# Designing a minibinder for GldC

The target is gliding motility protein GldC from Chitinophaga.

Target sequence: MAKTSTIQIKVGLDDQRVPESIEWNATDTAQERMNKAKAMMVAFWDAQEKTALRIDLWTKDMMVDEMAEFFFQSMMTMADTFKRATQSTPYVSQADDIRDFAREFSRKFIETQKKEEQQK

Starting binder: GPPYLIISIEKEGEAVFVAVSREGDKIVLRVYVLDKEGNESEKLKAELTPEQYDAAIAKTLELYTKPPREAAKIIAKFLKEKGVKILKLFNN

This is the structural model for those sequences.
Amino acid sequence: MAKTSTIQIKVGLDDQRVPESIEWNATDTAQERMNKAKAMMVAFWDAQEKTALRIDLWTKDMMVDEMAEFFFQSMMTMADTFKRATQSTPYVSQADDIRDFAREFSRKFIETQKKEEQQK
Amino acid sequence: GPPYLIISIEKEGEAVFVAVSREGDKIVLRVYVLDKEGNESEKLKAELTPEQYDAAIAKTLELYTKPPREAAKIIAKFLKEKGVKILKLFNN
Repeated sequence: MAKTSTIQIKVGLDDQRVPESIEWNATDTAQERMNKAKAMMVAFWDAQEKTALRIDLWTKDMMVDEMAEFFFQSMMTMADTFKRATQSTPYVSQADDIRDFAREFSRKFIETQKKEEQQK
Repeated sequence: GPPYLIISIEKEGEAVFVAVSREGDKIVLRVYVLDKEGNESEKLKAELTPEQYDAAIAKTLELYTKPPREAAKIIAKFLKEKGVKILKLFNN
């Protein structure tokens, strides 16, 4: 039997439309409570128009170092997804290019952070 | 301040970004276009009321299949029709 699964994302906005909460859930689980997040990146591929739509937002209490960690982990999981999606093809090695870039991104962020701490 | 919402549409190597930030008590919306060479240009900067924000976001999401430069022009025209306070506008 065919099945429809629903993913819900609820973004709470203050009176100036700044995000103050992100809650999400999937109705396929026995879990009824909403999970909480400080940031989200959602991407949609429209195959007919060959367009990528992104919606990126984050709550007012998201910190810069949290954002950097979120970007790093996002790149690493995108690499893993690409590797799994291209398994047994000649393109699979390109996942490592993404991982290498992500590690360099993180290394540079940490180096800049250390320099800022040393100047204090 | 820094943006807290970015909606982007990429098609054929070009992109449009709609970025929203708070500057004091004002909602500020900026529209940027990125060309195939990676050159970024600002097309619009505007101050929005909360109602204008709601309308601007809905309109932006309607345009997800449009070429980015066309989407930017449509957004600018839409905001003018809504009486939005436009701080910067670039027509190219």

All structures here are computed, and every binding outcome is a prediction drawn from them, not a measurement.

## Variant 1

Problem: Would glycine in place of the binder's Asp25 be a predicted gain or loss against the starting design, our first reference?

Solution: Neither, so the reference stands. Either residue at this loop position only grazes the target's Gln16.

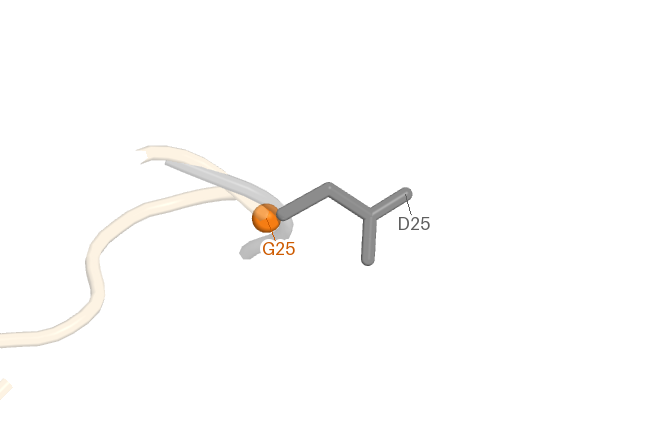
Glycine (orange) in place of Asp25 (gray), with no target residue (blue in these close-ups) near enough to draw. In every panel, a dashed line is a polar contact in that particular model; the discussion ignores those that don't recur across predictions.

## Variant 2

Problem: Do methionine in place of Pro3, isoleucine in place of Tyr4 and serine in place of Ile27 enhance predicted affinity?

Solution: No, it is greatly diminished, with no reliable docking. In the reference, Tyr4 lies against the target's Arg17, Val18 and Pro19, Ile27 against its Gln16 and Arg17, and Pro3 hydrogen-bonds through the backbone with its Trp58. Smaller side chains at 4 and 27 may leave that target loop poorly covered.

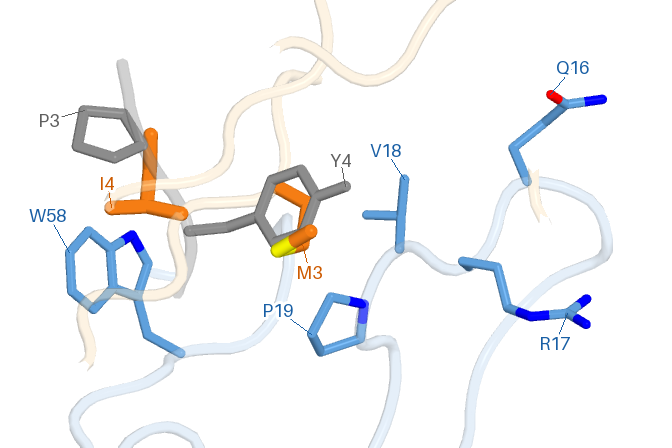
Isoleucine at 4 and methionine at 3, near target residues Gln16 to Pro19 and Trp58.

## Variant 3

Problem: True or false: methionine in place of Glu10, valine in place of Arg22, histidine in place of Tyr53 and alanine in place of Val84 change predicted binding very little.

Solution: False; it improves, and this becomes the reference. Arg22 touches the target's Val18 but sits near its similarly charged Lys60. Valine plausibly relieves that repulsion and touches both Val18 and Gln16. Met10 keeps the backbone hydrogen bond to the target's Ala52, His53 still meets its Arg17, and position 84 makes no lasting contact. The binder's Tyr64 also gains a hydrogen bond to the target's Asp46. No single swap can be credited.

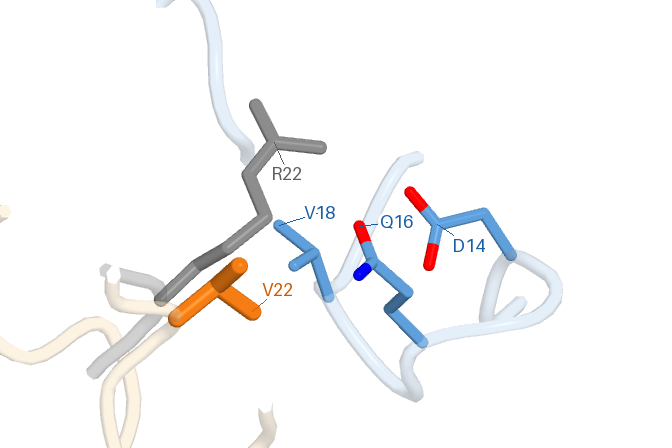
Valine in place of Arg22, beside the target's Asp14, Gln16 and Val18.

## Variant 4

Problem: Would proline in place of Lys26, serine in place of Asp54 and valine in place of Thr65 be a predicted gain or loss?

Solution: A large loss, with no dependable placement on the target. Serine cannot reproduce Asp54's salt bridge to the target's Arg17, and proline may distort the binder's third strand. Valine also puts a nonpolar group where Thr65 meets the target's Glu49.

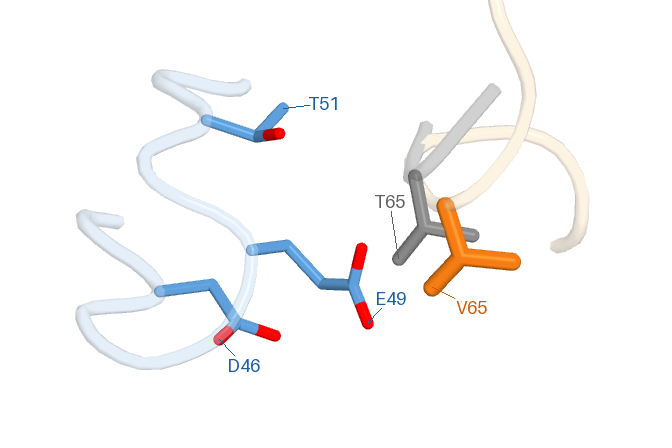
Valine in place of Thr65, near the target's Asp46, Glu49 and Thr51.

## Variant 5

Problem: Does glutamate in place of Lys77 enhance predicted affinity over the reference?

Solution: No, it is comparable, and the swap is dropped. Neither residue, on the binder's second helix, holds a target contact. Tyr64's hydrogen bond to the target's Asp46 disappears, suggesting it matters little.

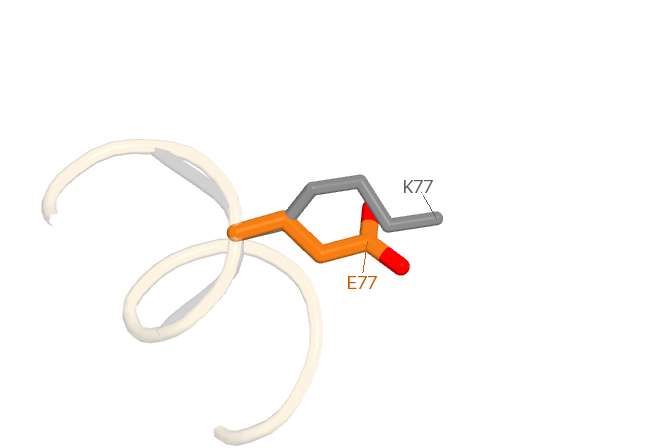
Glutamate in place of Lys77, with no target residue nearby.

## Variant 6

Problem: True or false: tyrosine in place of Ile27 changes predicted binding very little.

Solution: False; it deteriorates sharply, leaving the bound arrangement uncertain. Ile27, on the third strand, nestles against the target's Gln16 and Arg17. A large aromatic ring probably does not fit there.

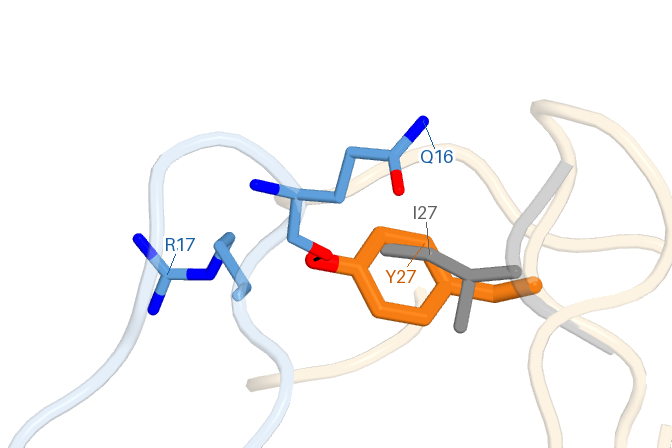
Tyrosine in place of Ile27, beside the target's Gln16 and Arg17.

## Variant 7

Problem: Would valine in place of Leu5, aspartate in place of Ser8 and leucine in place of Ile27 be a predicted gain or loss?

Solution: A large loss, without a convincing complex. On the binder's first strand, Leu5 touches the target's Leu57, and Ser8 pairs backbones with its Arg54. Valine has less reach, aspartate is a poor strand former, and leucine reshapes position 27. Any could contribute.

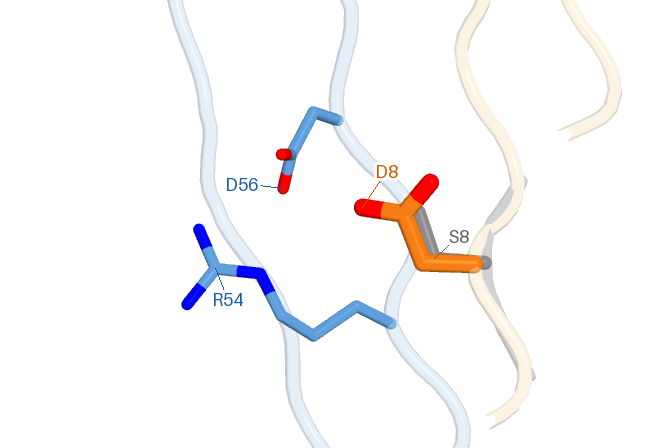
Aspartate in place of Ser8, near the target's Arg54 and Asp56.

## Variant 8

Problem: Do glutamate in place of Ser8, tyrosine in place of Pro50, methionine in place of Asp54 and valine in place of Thr65 enhance predicted affinity?

Solution: No, it falls steeply, and docking is unreliable. Pro50 and Asp54, on the binder's first helix, both meet the target's Arg17; the swaps add bulk and remove its charge partner. Glutamate near the target's Arg54 might seem attractive, but any benefit is hidden in this combination.

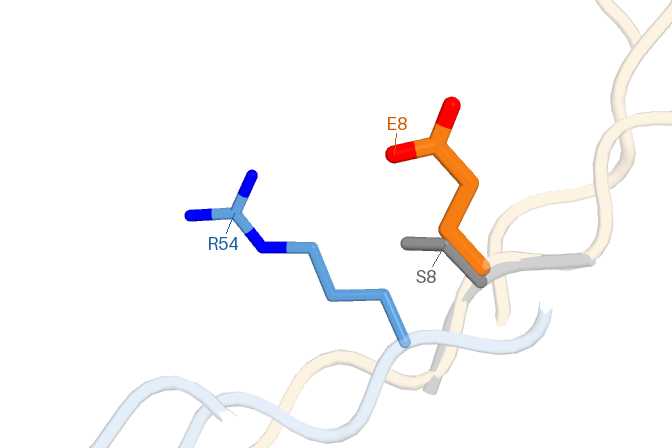
Glutamate in place of Ser8, beside the target's Arg54.

## Variant 9

Problem: True or false: serine in place of Tyr64 changes predicted binding very little.

Solution: False; it improves, giving a new reference. Serine gives up tyrosine's hydrogen bond and packing with the target's Asp46, but still touches its Leu53 and keeps the backbone hydrogen bond to its Thr51. The binder's Thr65 now reaches Asp46, so the smaller residue may let this loop settle more comfortably.

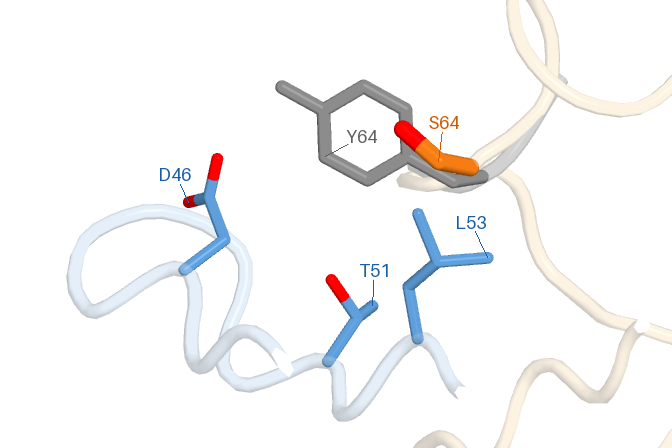
Serine in place of Tyr64, near the target's Asp46, Thr51 and Leu53.

## Variant 10

Problem: Would histidine in place of Phe78 be a predicted gain or loss?

Solution: Neither, and the reference is unchanged. This second-helix position has no persistent target contact with either ring.

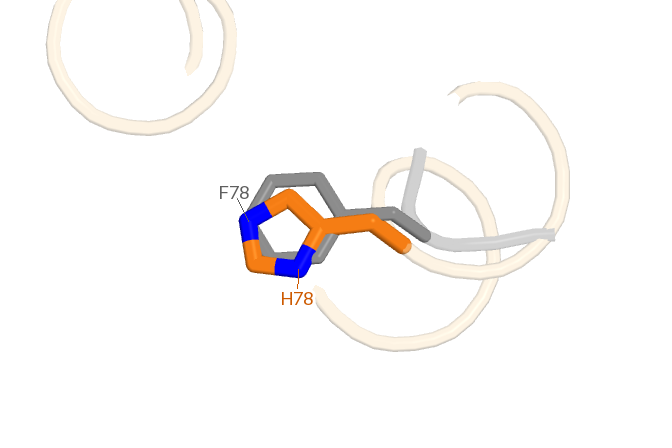
Histidine in place of Phe78, with no target residue in range.

## Variant 11

Problem: Do tryptophan in place of Lys11, glutamine in place of His53 and valine in place of Leu61 enhance predicted affinity?

Solution: No, it is much diminished, and no trustworthy complex emerges. Tryptophan cannot form Lys11's salt bridge to the target's Glu49. Glutamine removes the ring against its Arg17, and valine shortens the side chain touching its Leu53 and Ile55. Their separate effects are unknown.

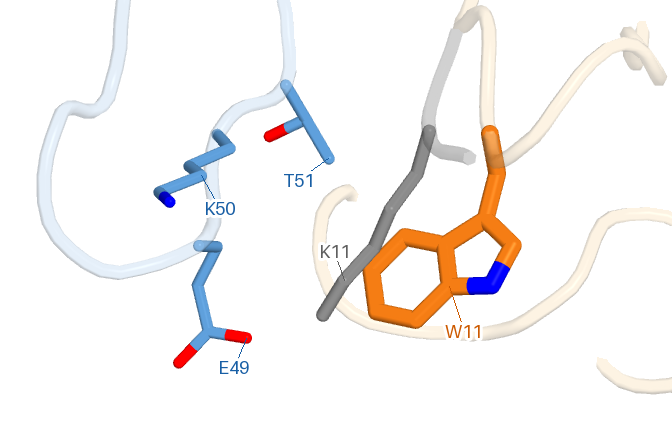
Tryptophan in place of Lys11, near the target's Glu49, Lys50 and Thr51.

## Variant 12

Problem: True or false: threonine in place of Ser8, isoleucine in place of Gly24, threonine in place of Asp25 and valine in place of Ile27 change predicted binding very little.

Solution: False; it deteriorates badly. Thr8 keeps the backbone pairing with the target's Arg54, but the hold on the target's loop loosens. Position 25 loses the backbone hydrogen bond it makes to Gln16 in the reference, Ile24 makes no lasting contact, and Val27 only brushes Gln16. Both Val27 and Pro50 lack the earlier packing with Arg17.

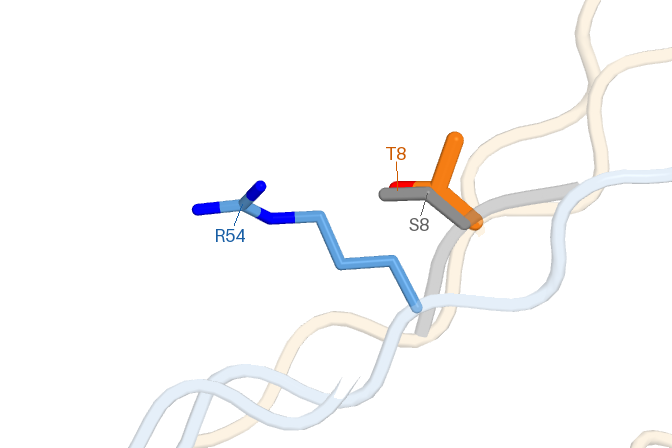
Threonine in place of Ser8, beside the target's Arg54.

## Variant 13

Problem: Would valine in place of Met10, leucine in place of Ile27 and glutamate in place of Asp54 be a predicted gain or loss?

Solution: A large loss. Val10 keeps the backbone bond to the target's Ala52, and Glu54 the salt bridge to its Arg17. However, Leu27 merely skims the target's Gln16, the binder's Val22 and Asp25 lose that residue, and His53 loses Arg17. Preserving charge and greasiness seems insufficient when shapes change.

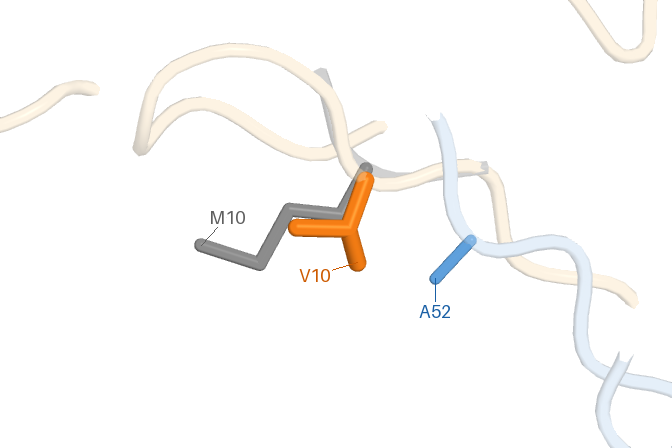
Valine in place of Met10, beside the target's Ala52.

## Variant 14

Problem: Do arginine in place of Lys11, tryptophan in place of Pro50 and tyrosine in place of Asp54 enhance predicted affinity?

Solution: No, it drops heavily, with no credible docking. Arginine retains the charge that pairs with the target's Glu49, but two bulky rings may crowd its Arg17, which also loses its acidic partner.

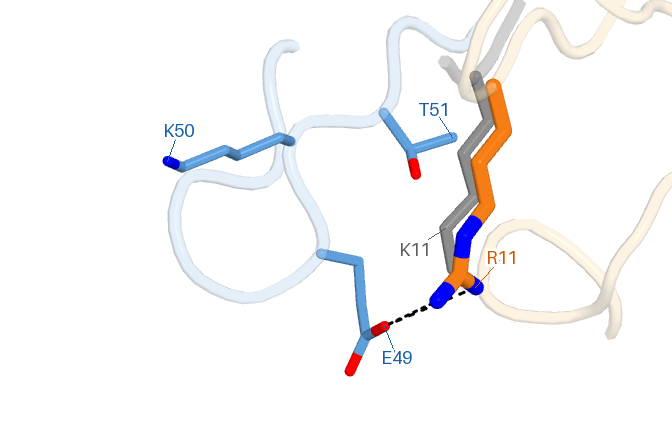
Arginine in place of Lys11, near the target's Glu49, Lys50 and Thr51.

## Variant 15

Problem: True or false: methionine in place of Leu34, leucine in place of Glu40 and valine in place of Ala71 change predicted binding very little.

Solution: False; it improves, and this becomes the reference. These positions, on the third strand, fourth strand and second helix, make no stable target contact before or after, and Pro50 stops touching the target's Arg17. The contacts do not explain the gain.

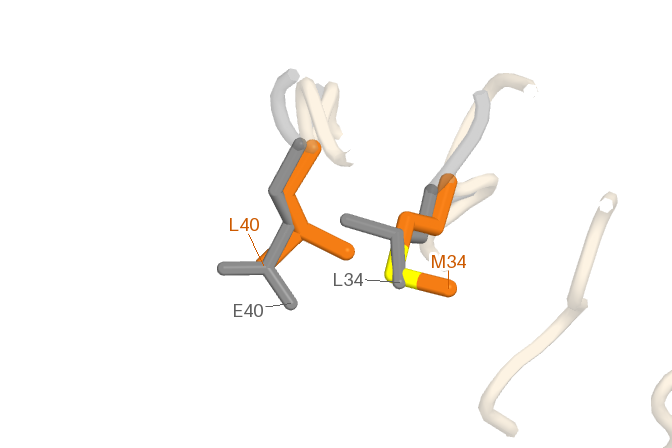
Methionine at 34 and leucine at 40, with no target residue nearby.

## Variant 16

Problem: Would glycine in place of Asp25 be a predicted gain or loss against this reference?

Solution: Neither, so aspartate stays. Glycine preserves the backbone hydrogen bond to the target's Gln16, which needs no side chain.

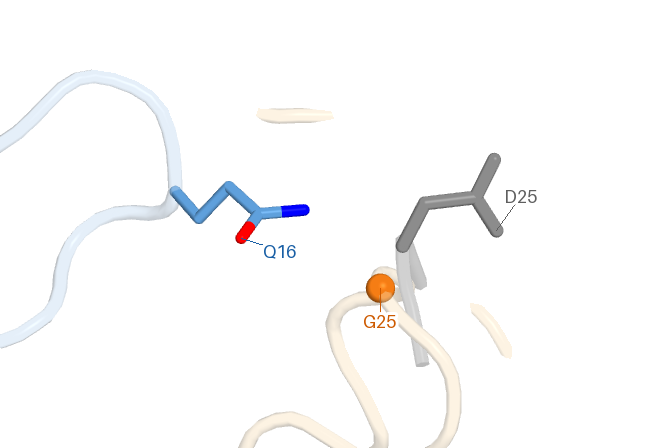
Glycine in place of Asp25, beside the target's Gln16.

## What the predictions favor

The best design is variant 15, which also carries the swaps of variants 3 and 9. Its interface is modeled with confidence, and its predicted binding is far better than the starting design's.

Final binder: GPPYLIISIMKEGEAVFVAVSVEGDKIVLRVYVMDKEGNLSEKLKAELTPEQHDAAIAKTLELSTKPPREVAKIIAKFLKEKGAKILKLFNN

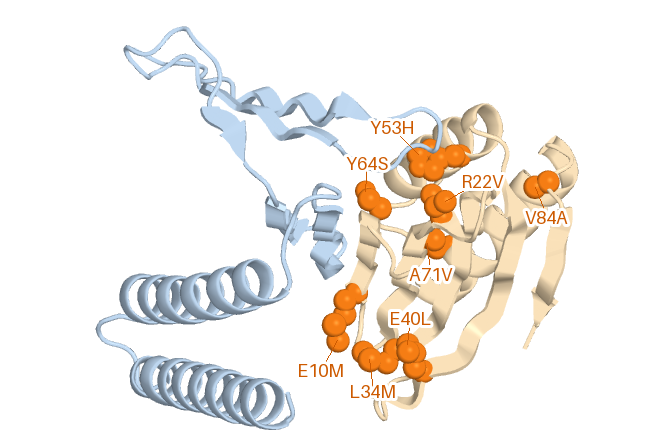
The final complex, with the target pale blue, the binder pale orange and the changed side chains as orange spheres.

The predictions favor a binder strand whose residues 4, 6, 8 and 10 pair backbones with the target's Trp58, Asp56, Arg54 and Ala52. Alongside it, leucines at binder positions 5 and 61 cover the target's Leu57, Leu53 and Ile55. Lys11 supplies a positive charge for the target's Glu49, and small Ser64 is preferred to tyrosine.

The target's Gln16 to Pro19 loop appears to want a close fit from the binder: aromatic Tyr4, compact uncharged Val22, branched Ile27, and His53 with acidic Asp54 at Arg17.

The models argue against replacing Ile27, Asp54 or Ser8. Every such variant fares far worse, although only tyrosine at 27 is tested alone. Bulky rings beside the target's Arg17 at binder positions 27, 50 and 54, and positive charge near its Lys60, also look best avoided.